# Tuning a minibinder against a pentapeptide repeat protein

The target, a pentapeptide repeat-containing protein from Methylovulum psychrotolerans: MSGWGDVLIKIAFVDGHQVVEIDAPTLAGVNLDDFSLHRALLENQNLSGASFKGADLRGAFLTSAVMSGCNFEEALLMTAFMDDAIIDNANFYKAKLMSTVFKRAILTNANFLDADVCHADFENADLSNANMECARIGSASFKNAKYSSKTQWPMGFDPREVGAVLVGDGAE

The starting binder, 84 residues long: MASIEDLDDEELQEILDEIVDTFDFSEEFKEKARKLSKKEKRRLLQALEAYAKNVHELYRQGGAPPPEPNDETDKEFFRNVLKQ

In silico complex, binder last:
Amino acid sequence: MSGWGDVLIKIAFVDGHQVVEIDAPTLAGVNLDDFSLHRALLENQNLSGASFKGADLRGAFLTSAVMSGCNFEEALLMTAFMDDAIIDNANFYKAKLMSTVFKRAILTNANFLDADVCHADFENADLSNANMECARIGSASFKNAKYSSKTQWPMGFDPREVGAVLVGDGAE
Amino acid sequence: MASIEDLDDEELQEILDEIVDTFDFSEEFKEKARKLSKKEKRRLLQALEAYAKNVHELYRQGGAPPPEPNDETDKEFFRNVLKQ
């Protein structure tokens, strides 16, 4: 991905000693497939439509980022912070999400098919219309998470028993 | 509601290994964690999650990078885990 020549956007990291430079005017729509973004500092960034397929985002700070429509297929997001983020219509197909923090995230219409959500935290997240047919869902937190009648759950999983709340279409 | 109590020993160790790798704790730390009882692993996971949250919060407040793990911080984690 290149095209602007004079414009470099810097992705900084928690350790403070490295920077990844992206030759683009914005991170929106950028291709970061397979990038090493371990503990990257991406808080509050506009990443709408970016691709992180296969990227290493373990421990990354994505709090309050806008990630509408992002592709996280097969991404490594273990221990990442995605709290308060807007992540509607994102693709997490086969993503590794162990201990990922999604507190208060907007995840409407997101796809978690075959994602590993062991110990992930969806407290107060909005999962309306999401596909939650994911792996190891039993240890994830759904306290006060919202879901709709269109949200897809694994066979035998009852979101009401784990504190999630049905909303959006006449829910009681 | 997800609970740390719902994790079996294999799942606990897998998560501990991922946190250890993500925050650059040593292989010695990882090996010590493997020797813990299930109850002790739960306490270690809670401590490491608090550490990860604190690192995140310190960055949000001031942008300063946290200190790297070292032998003294490692000993403190295990000291607190084993005292219960």

The binder's first helix lies along target R39, M78, M98 and C118. Its third helix reaches target L41, E43, F61 and F81, and both helices meet target H119. All structures and changes in binding here are predicted, not measured. Each round alters the running best, initially the starting binder.

## Round 1

Problem: Binder A2 has no lasting contact, while T22 rests on target R39 and forms a backbone hydrogen bond with H38. Is A2T+T22S a weaker or stronger partner?

Solution: Weaker, the prediction suggests. T2 stays free. S22 keeps the backbone bond and adds a hydrogen bond to target T79, but leaves R39. Losing threonine's methyl group may loosen the packing.

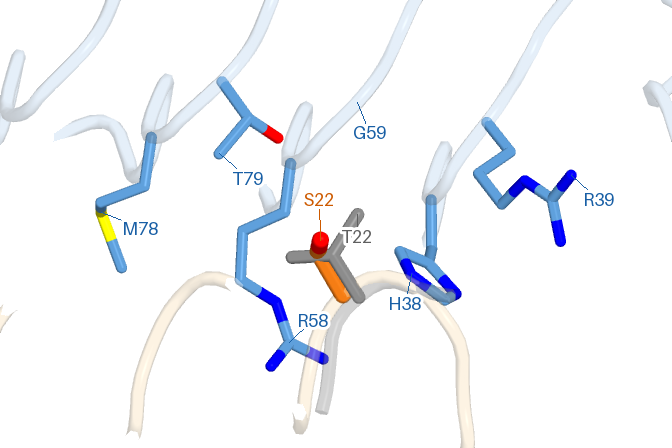
T22S near target H38, R39 and T79, with the old side chain gray, the new one orange and target residues blue. Only one of the repeated predictions is pictured each time, with dashes for its possible hydrogen bonds; the discussion ignores those that don't recur across predictions.

## Round 2

Problem: Binder E49 hydrogen-bonds to target H119. Does E49F compromise recognition?

Solution: Yes, predicted recognition is compromised. F49 lies against target S99 and H119, while binder L7 loses H119. The ring cannot reproduce the hydrogen bond and may crowd its neighbors.

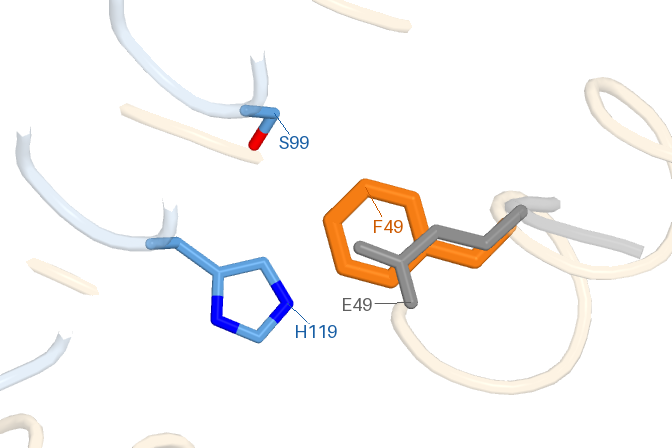
E49F with target S99 and H119.

## Round 3

Problem: Binder A2 is unengaged, and P65, in another loop, grazes target V14 and D15. How does A2P+P65V look for binding?

Solution: Promising: predicted binding improves, and this becomes the running best. P2 settles against target H119, D121 and S141, V65 meets V14 and D15, and binder M1 gains a backbone hydrogen bond to target E123. Proline may steady the N-terminus and valine add nonpolar contact, but their contributions cannot be separated.

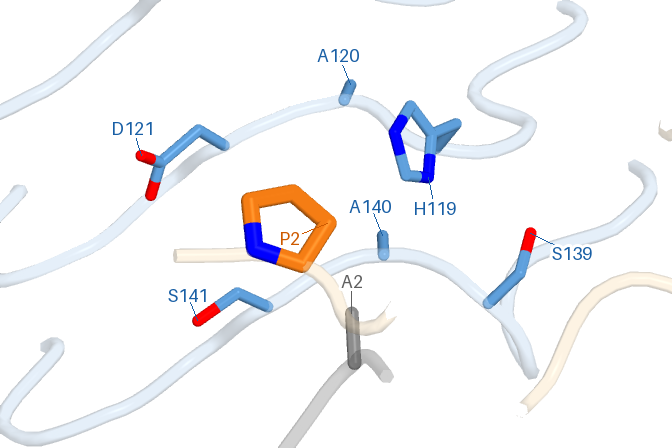
A2P with target H119, D121 and S141.

## Round 4

Problem: Binder H56 hydrogen-bonds to target E43 and T63 and leans on F61 and F81. Would H56L be a stronger or weaker candidate?

Solution: Weaker, in the model. Leucine retains both aromatic neighbors but neither hydrogen bond. This partly polar patch probably needs a side chain that can both pack and bond.

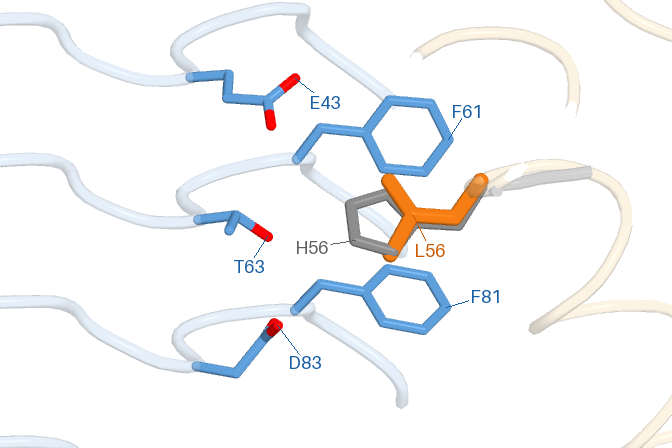
H56L among target E43, F61, T63 and F81.

## Round 5

Problem: Binder E18, in the first helix, rests on target M78. Is E18K a weaker or stronger partner?

Solution: Far weaker, by prediction. No reliable bound arrangement emerges, so the new contacts are unknown. Repulsion between lysine and nearby target R58 is one possible cause.

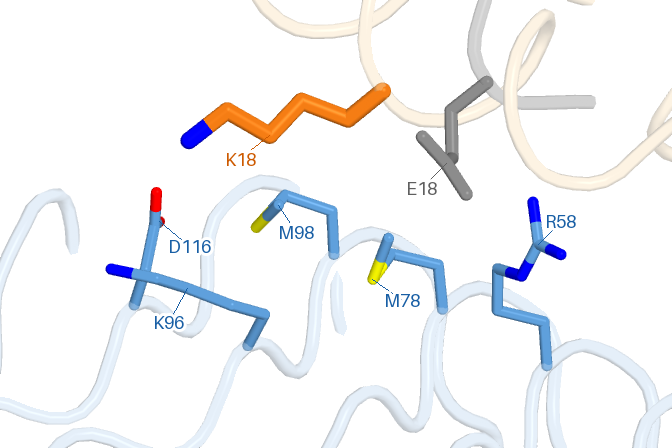
E18K near target R58, M78 and M98.

## Round 6

Problem: Binder I15 sits against target H119, and K53 brushes F81. Does I15H+K53Q compromise recognition?

Solution: Yes, predicted recognition suffers badly. H15 turns to target C118 and hydrogen-bonds to R136, while Q53 skims V101. Binder P2 loses target H119 and D121, and M1 loses E123. A polar ring at 15 may disturb the fit, though Q53 could share the blame.

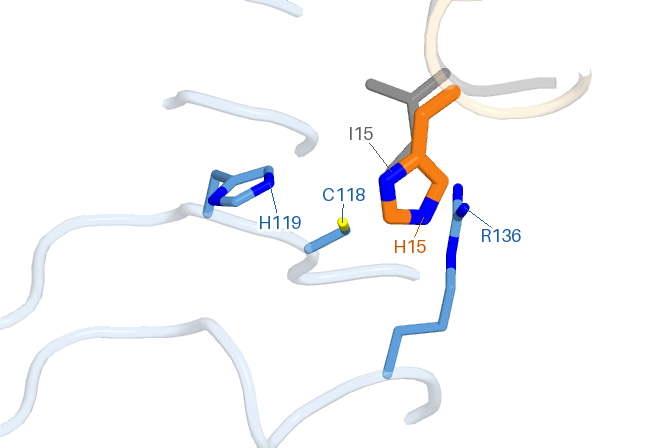
I15H near target C118, H119 and R136, with the old binder overlaid on the new pose.

## Round 7

Problem: Binder K53 has only its glancing contact with target F81. How does K53E look for binding?

Solution: Unremarkable, with predicted binding about unchanged. E53 is just as peripheral, which may explain why reversing the charge is tolerated, although binder R60 loses its salt bridge to target E43. The running best keeps K53.

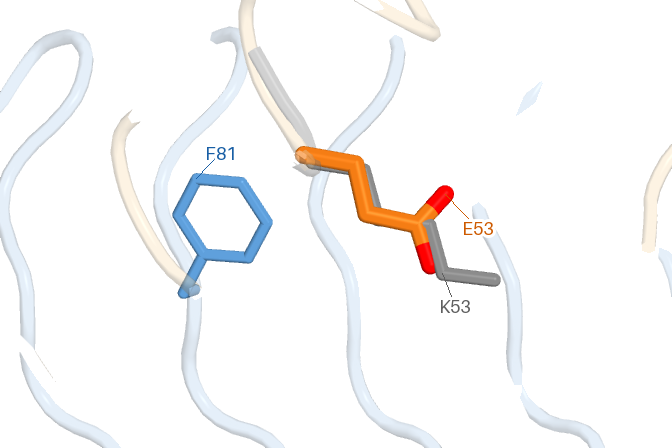
K53E beside target F81.

## Round 8

Problem: Binder P2 nestles against target H119, D121 and S141, while D21 hardly reaches H38 and R58. Would P2K+D21E be a stronger or weaker candidate?

Solution: Weaker, the model indicates. The longer E21 forms a salt bridge with target R58, but K2 finds no steady partner and binder M1 loses its backbone bond. Releasing the N-terminus plausibly costs more than the bridge returns.

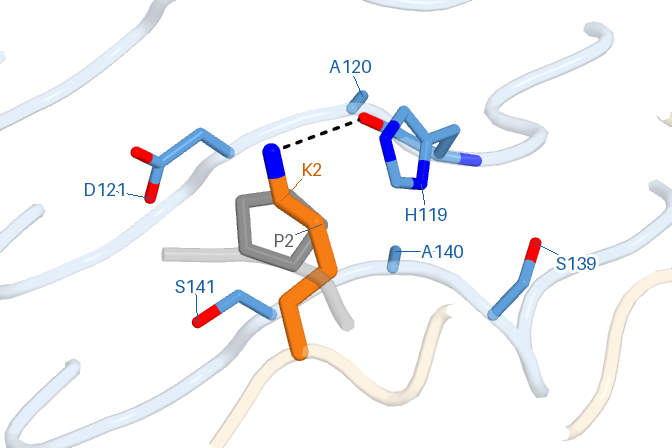
P2K near target H119, D121 and S141.

## Round 9

Problem: Binder L7 contacts target H119, and E18 contacts M78. Is L7A+E18M a weaker or stronger partner?

Solution: Much weaker, as computed. M18 covers target M78 and M98, but A7 loses contact, and binder M1 and P2 give up their hold on target E123, H119 and D121. Shortening L7 may remove support for the N-terminus; methionine's own effect is unresolved.

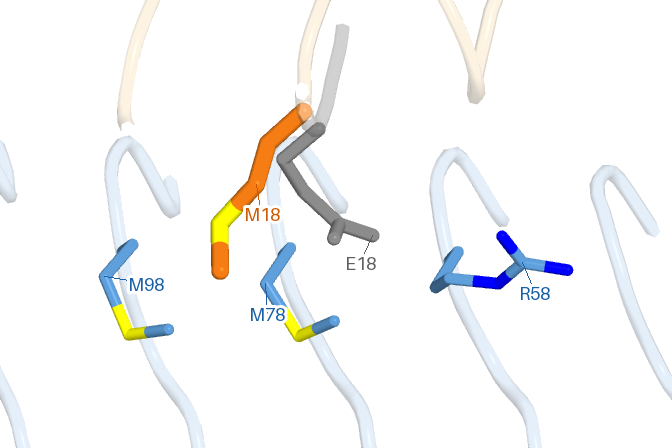
E18M with target R58, M78 and M98.

## Round 10

Problem: Binder I15 meets target H119, while Y59 spans L41, E43 and F61. Does I15L+Y59H compromise recognition?

Solution: Yes, severely, according to the prediction. L15 touches target M98 and H119; H59 keeps L41 and F61 and hydrogen-bonds to E43. However, binder H56 loses its bond to that glutamate, and M1 and L7 lose contacts. The histidines may compete, or leucine's different branching may shift the first helix.

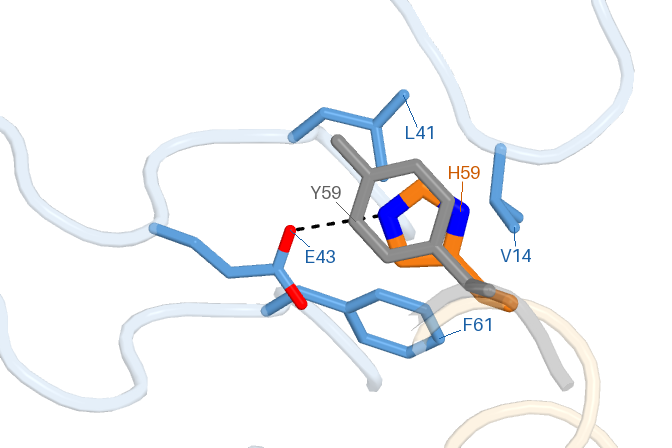
Y59H with target L41, E43 and F61.

## Round 11

Problem: Binder D6, in the N-terminal loop, has no persistent target contact. How does D6K look for binding?

Solution: Promising: computed binding improves, and K6 joins the running best. It lies on target S139, and binder E11 gains contact with target R136. Lysine's longer chain probably reaches a surface that aspartate cannot.

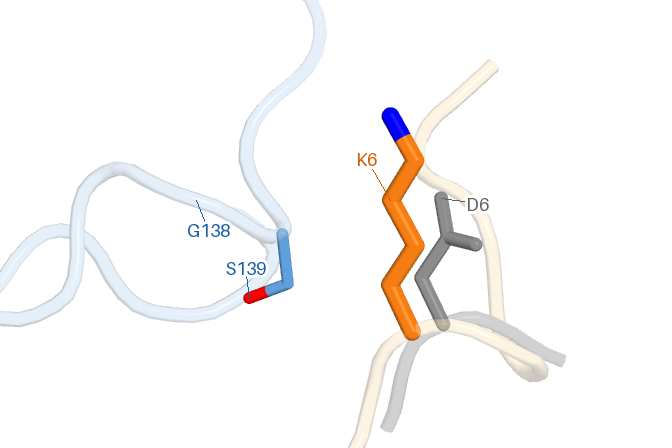
D6K beside target G138 and S139.

## Round 12

Problem: In the running best, binder E18 forms a salt bridge with target R58 and lies over M78 and M98. Would E18I be a stronger or weaker candidate?

Solution: Stronger, the model suggests, so I18 is carried forward. The bridge goes, but both methionine contacts remain, and binder I15 now also reaches target M98. A compact nonpolar side chain likely suits this greasy patch better than a charged one.

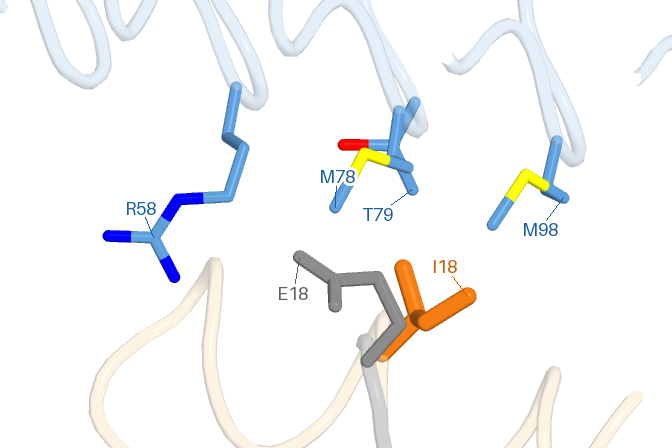
E18I with target R58, M78 and M98.

## Round 13

Problem: Binder T73, in the fourth helix, has no stable target contact. Is T73E a weaker or stronger partner?

Solution: Weaker, it is predicted. E73 also stays clear, yet binder H56 loses its hydrogen bond to target E43. Local contacts do not explain this distant effect.

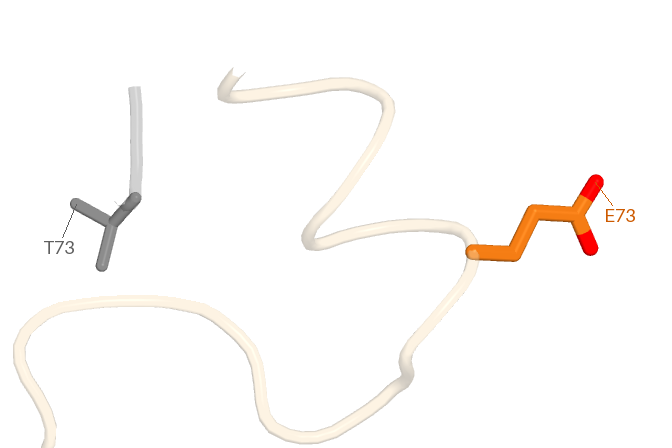
T73E, with the old binder overlaid on the new pose and no target residue close enough to draw.

## Round 14

Problem: Binder F23 lies against target R39. Does F23Y compromise recognition?

Solution: No, predicted recognition is essentially unaffected. Tyrosine makes the same contact, so the ring seems sufficient and the hydroxyl dispensable. The running best retains F23.

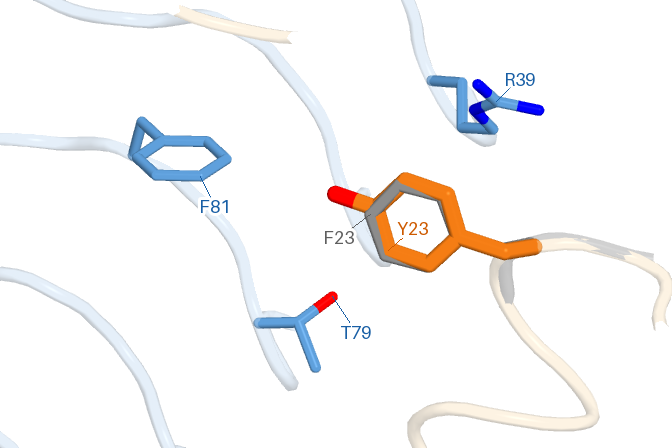
F23Y near target R39, T79 and F81.

## Round 15

Problem: Binder L45 just grazes target H119, to which E49 hydrogen-bonds. How does L45I+E49D look for binding?

Solution: Poor; modelled binding deteriorates. I45 presses on target H119 and D49 keeps the bond, but binder K6 leaves target S139, L7 leaves H119 and M1 leaves E123. The shorter acid or the rebranched neighbor may force a less favorable fit.

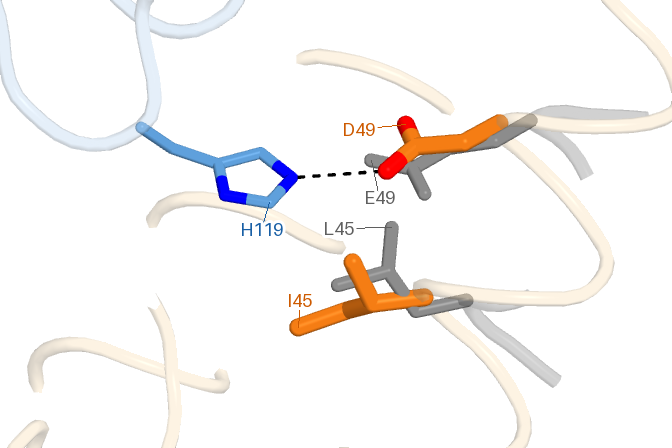
L45I+E49D around target H119.

## Round 16

Problem: Binder P67 sits in a loop without a regular target partner. Would P67V be a stronger or weaker candidate?

Solution: Neither; it is predicted to be about equivalent. V67 remains unengaged, while binder P66 takes over from V65 on target V14, apparently an even trade. The running best stands.

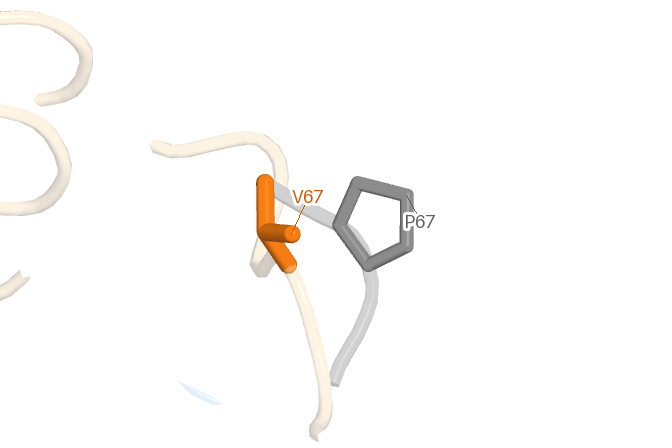
P67V, with no target residue near enough to draw.

## Round 17

Problem: Binder S3 lightly touches target H119 and S139, and F23 rests on R39. Is S3D+F23Y a weaker or stronger partner?

Solution: Apparently neither, in the model, and the running best is kept. D3 stays marginal and Y23 preserves the ring contact, so the interface has little reason to change.

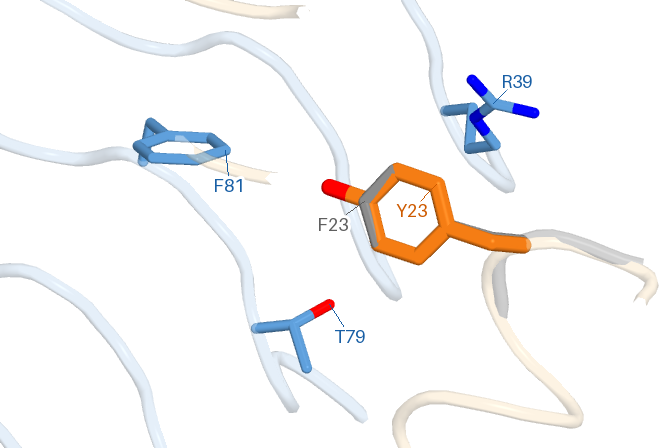
F23Y beside target R39, T79 and F81.

## What the predictions favor

The best design overall carries A2P+D6K+E18I+P65V. It has a confidently modelled interface and is predicted to bind far better than the starting binder.

Its sequence: MPSIEKLDDEELQEILDIIVDTFDFSEEFKEKARKLSKKEKRRLLQALEAYAKNVHELYRQGGAVPPEPNDETDKEFFRNVLKQ

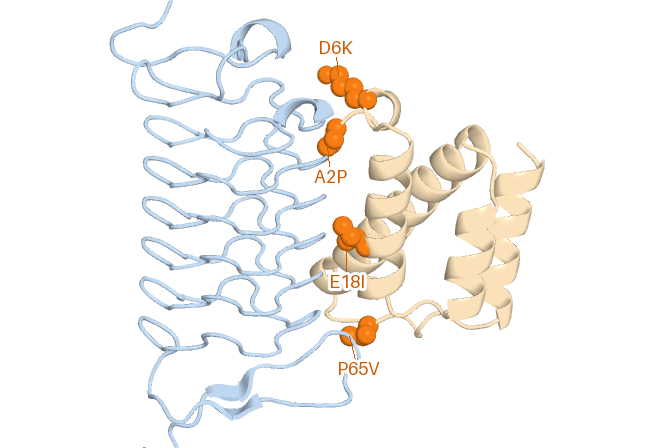
The final complex, with the target pale blue, the binder pale orange and side chains that differ from the start as orange spheres.

Around target H119 and S139, the predictions favor a well-seated binder N-terminus, with proline at 2, lysine at 6 and leucine at 7, alongside isoleucine at 15 and a hydrogen-bonding glutamate at 49. Target M78 and M98 suit isoleucine at binder position 18, and target R39 accepts either phenylalanine or tyrosine at 23. Near target E43 and F61, the favored binder residues are H56, which both packs and bonds, and Y59, with V65 reaching target V14. Support for positions 2, 7, 15, 59 and 65 comes only from paired replacements.

Binder positions 3, 53 and 67 tolerate the replacements tried. The predictions argue against lysine at 18, phenylalanine at 49, leucine at 56 and glutamate at 73, and against gaining a local contact at the cost of the N-terminus's hold on the target.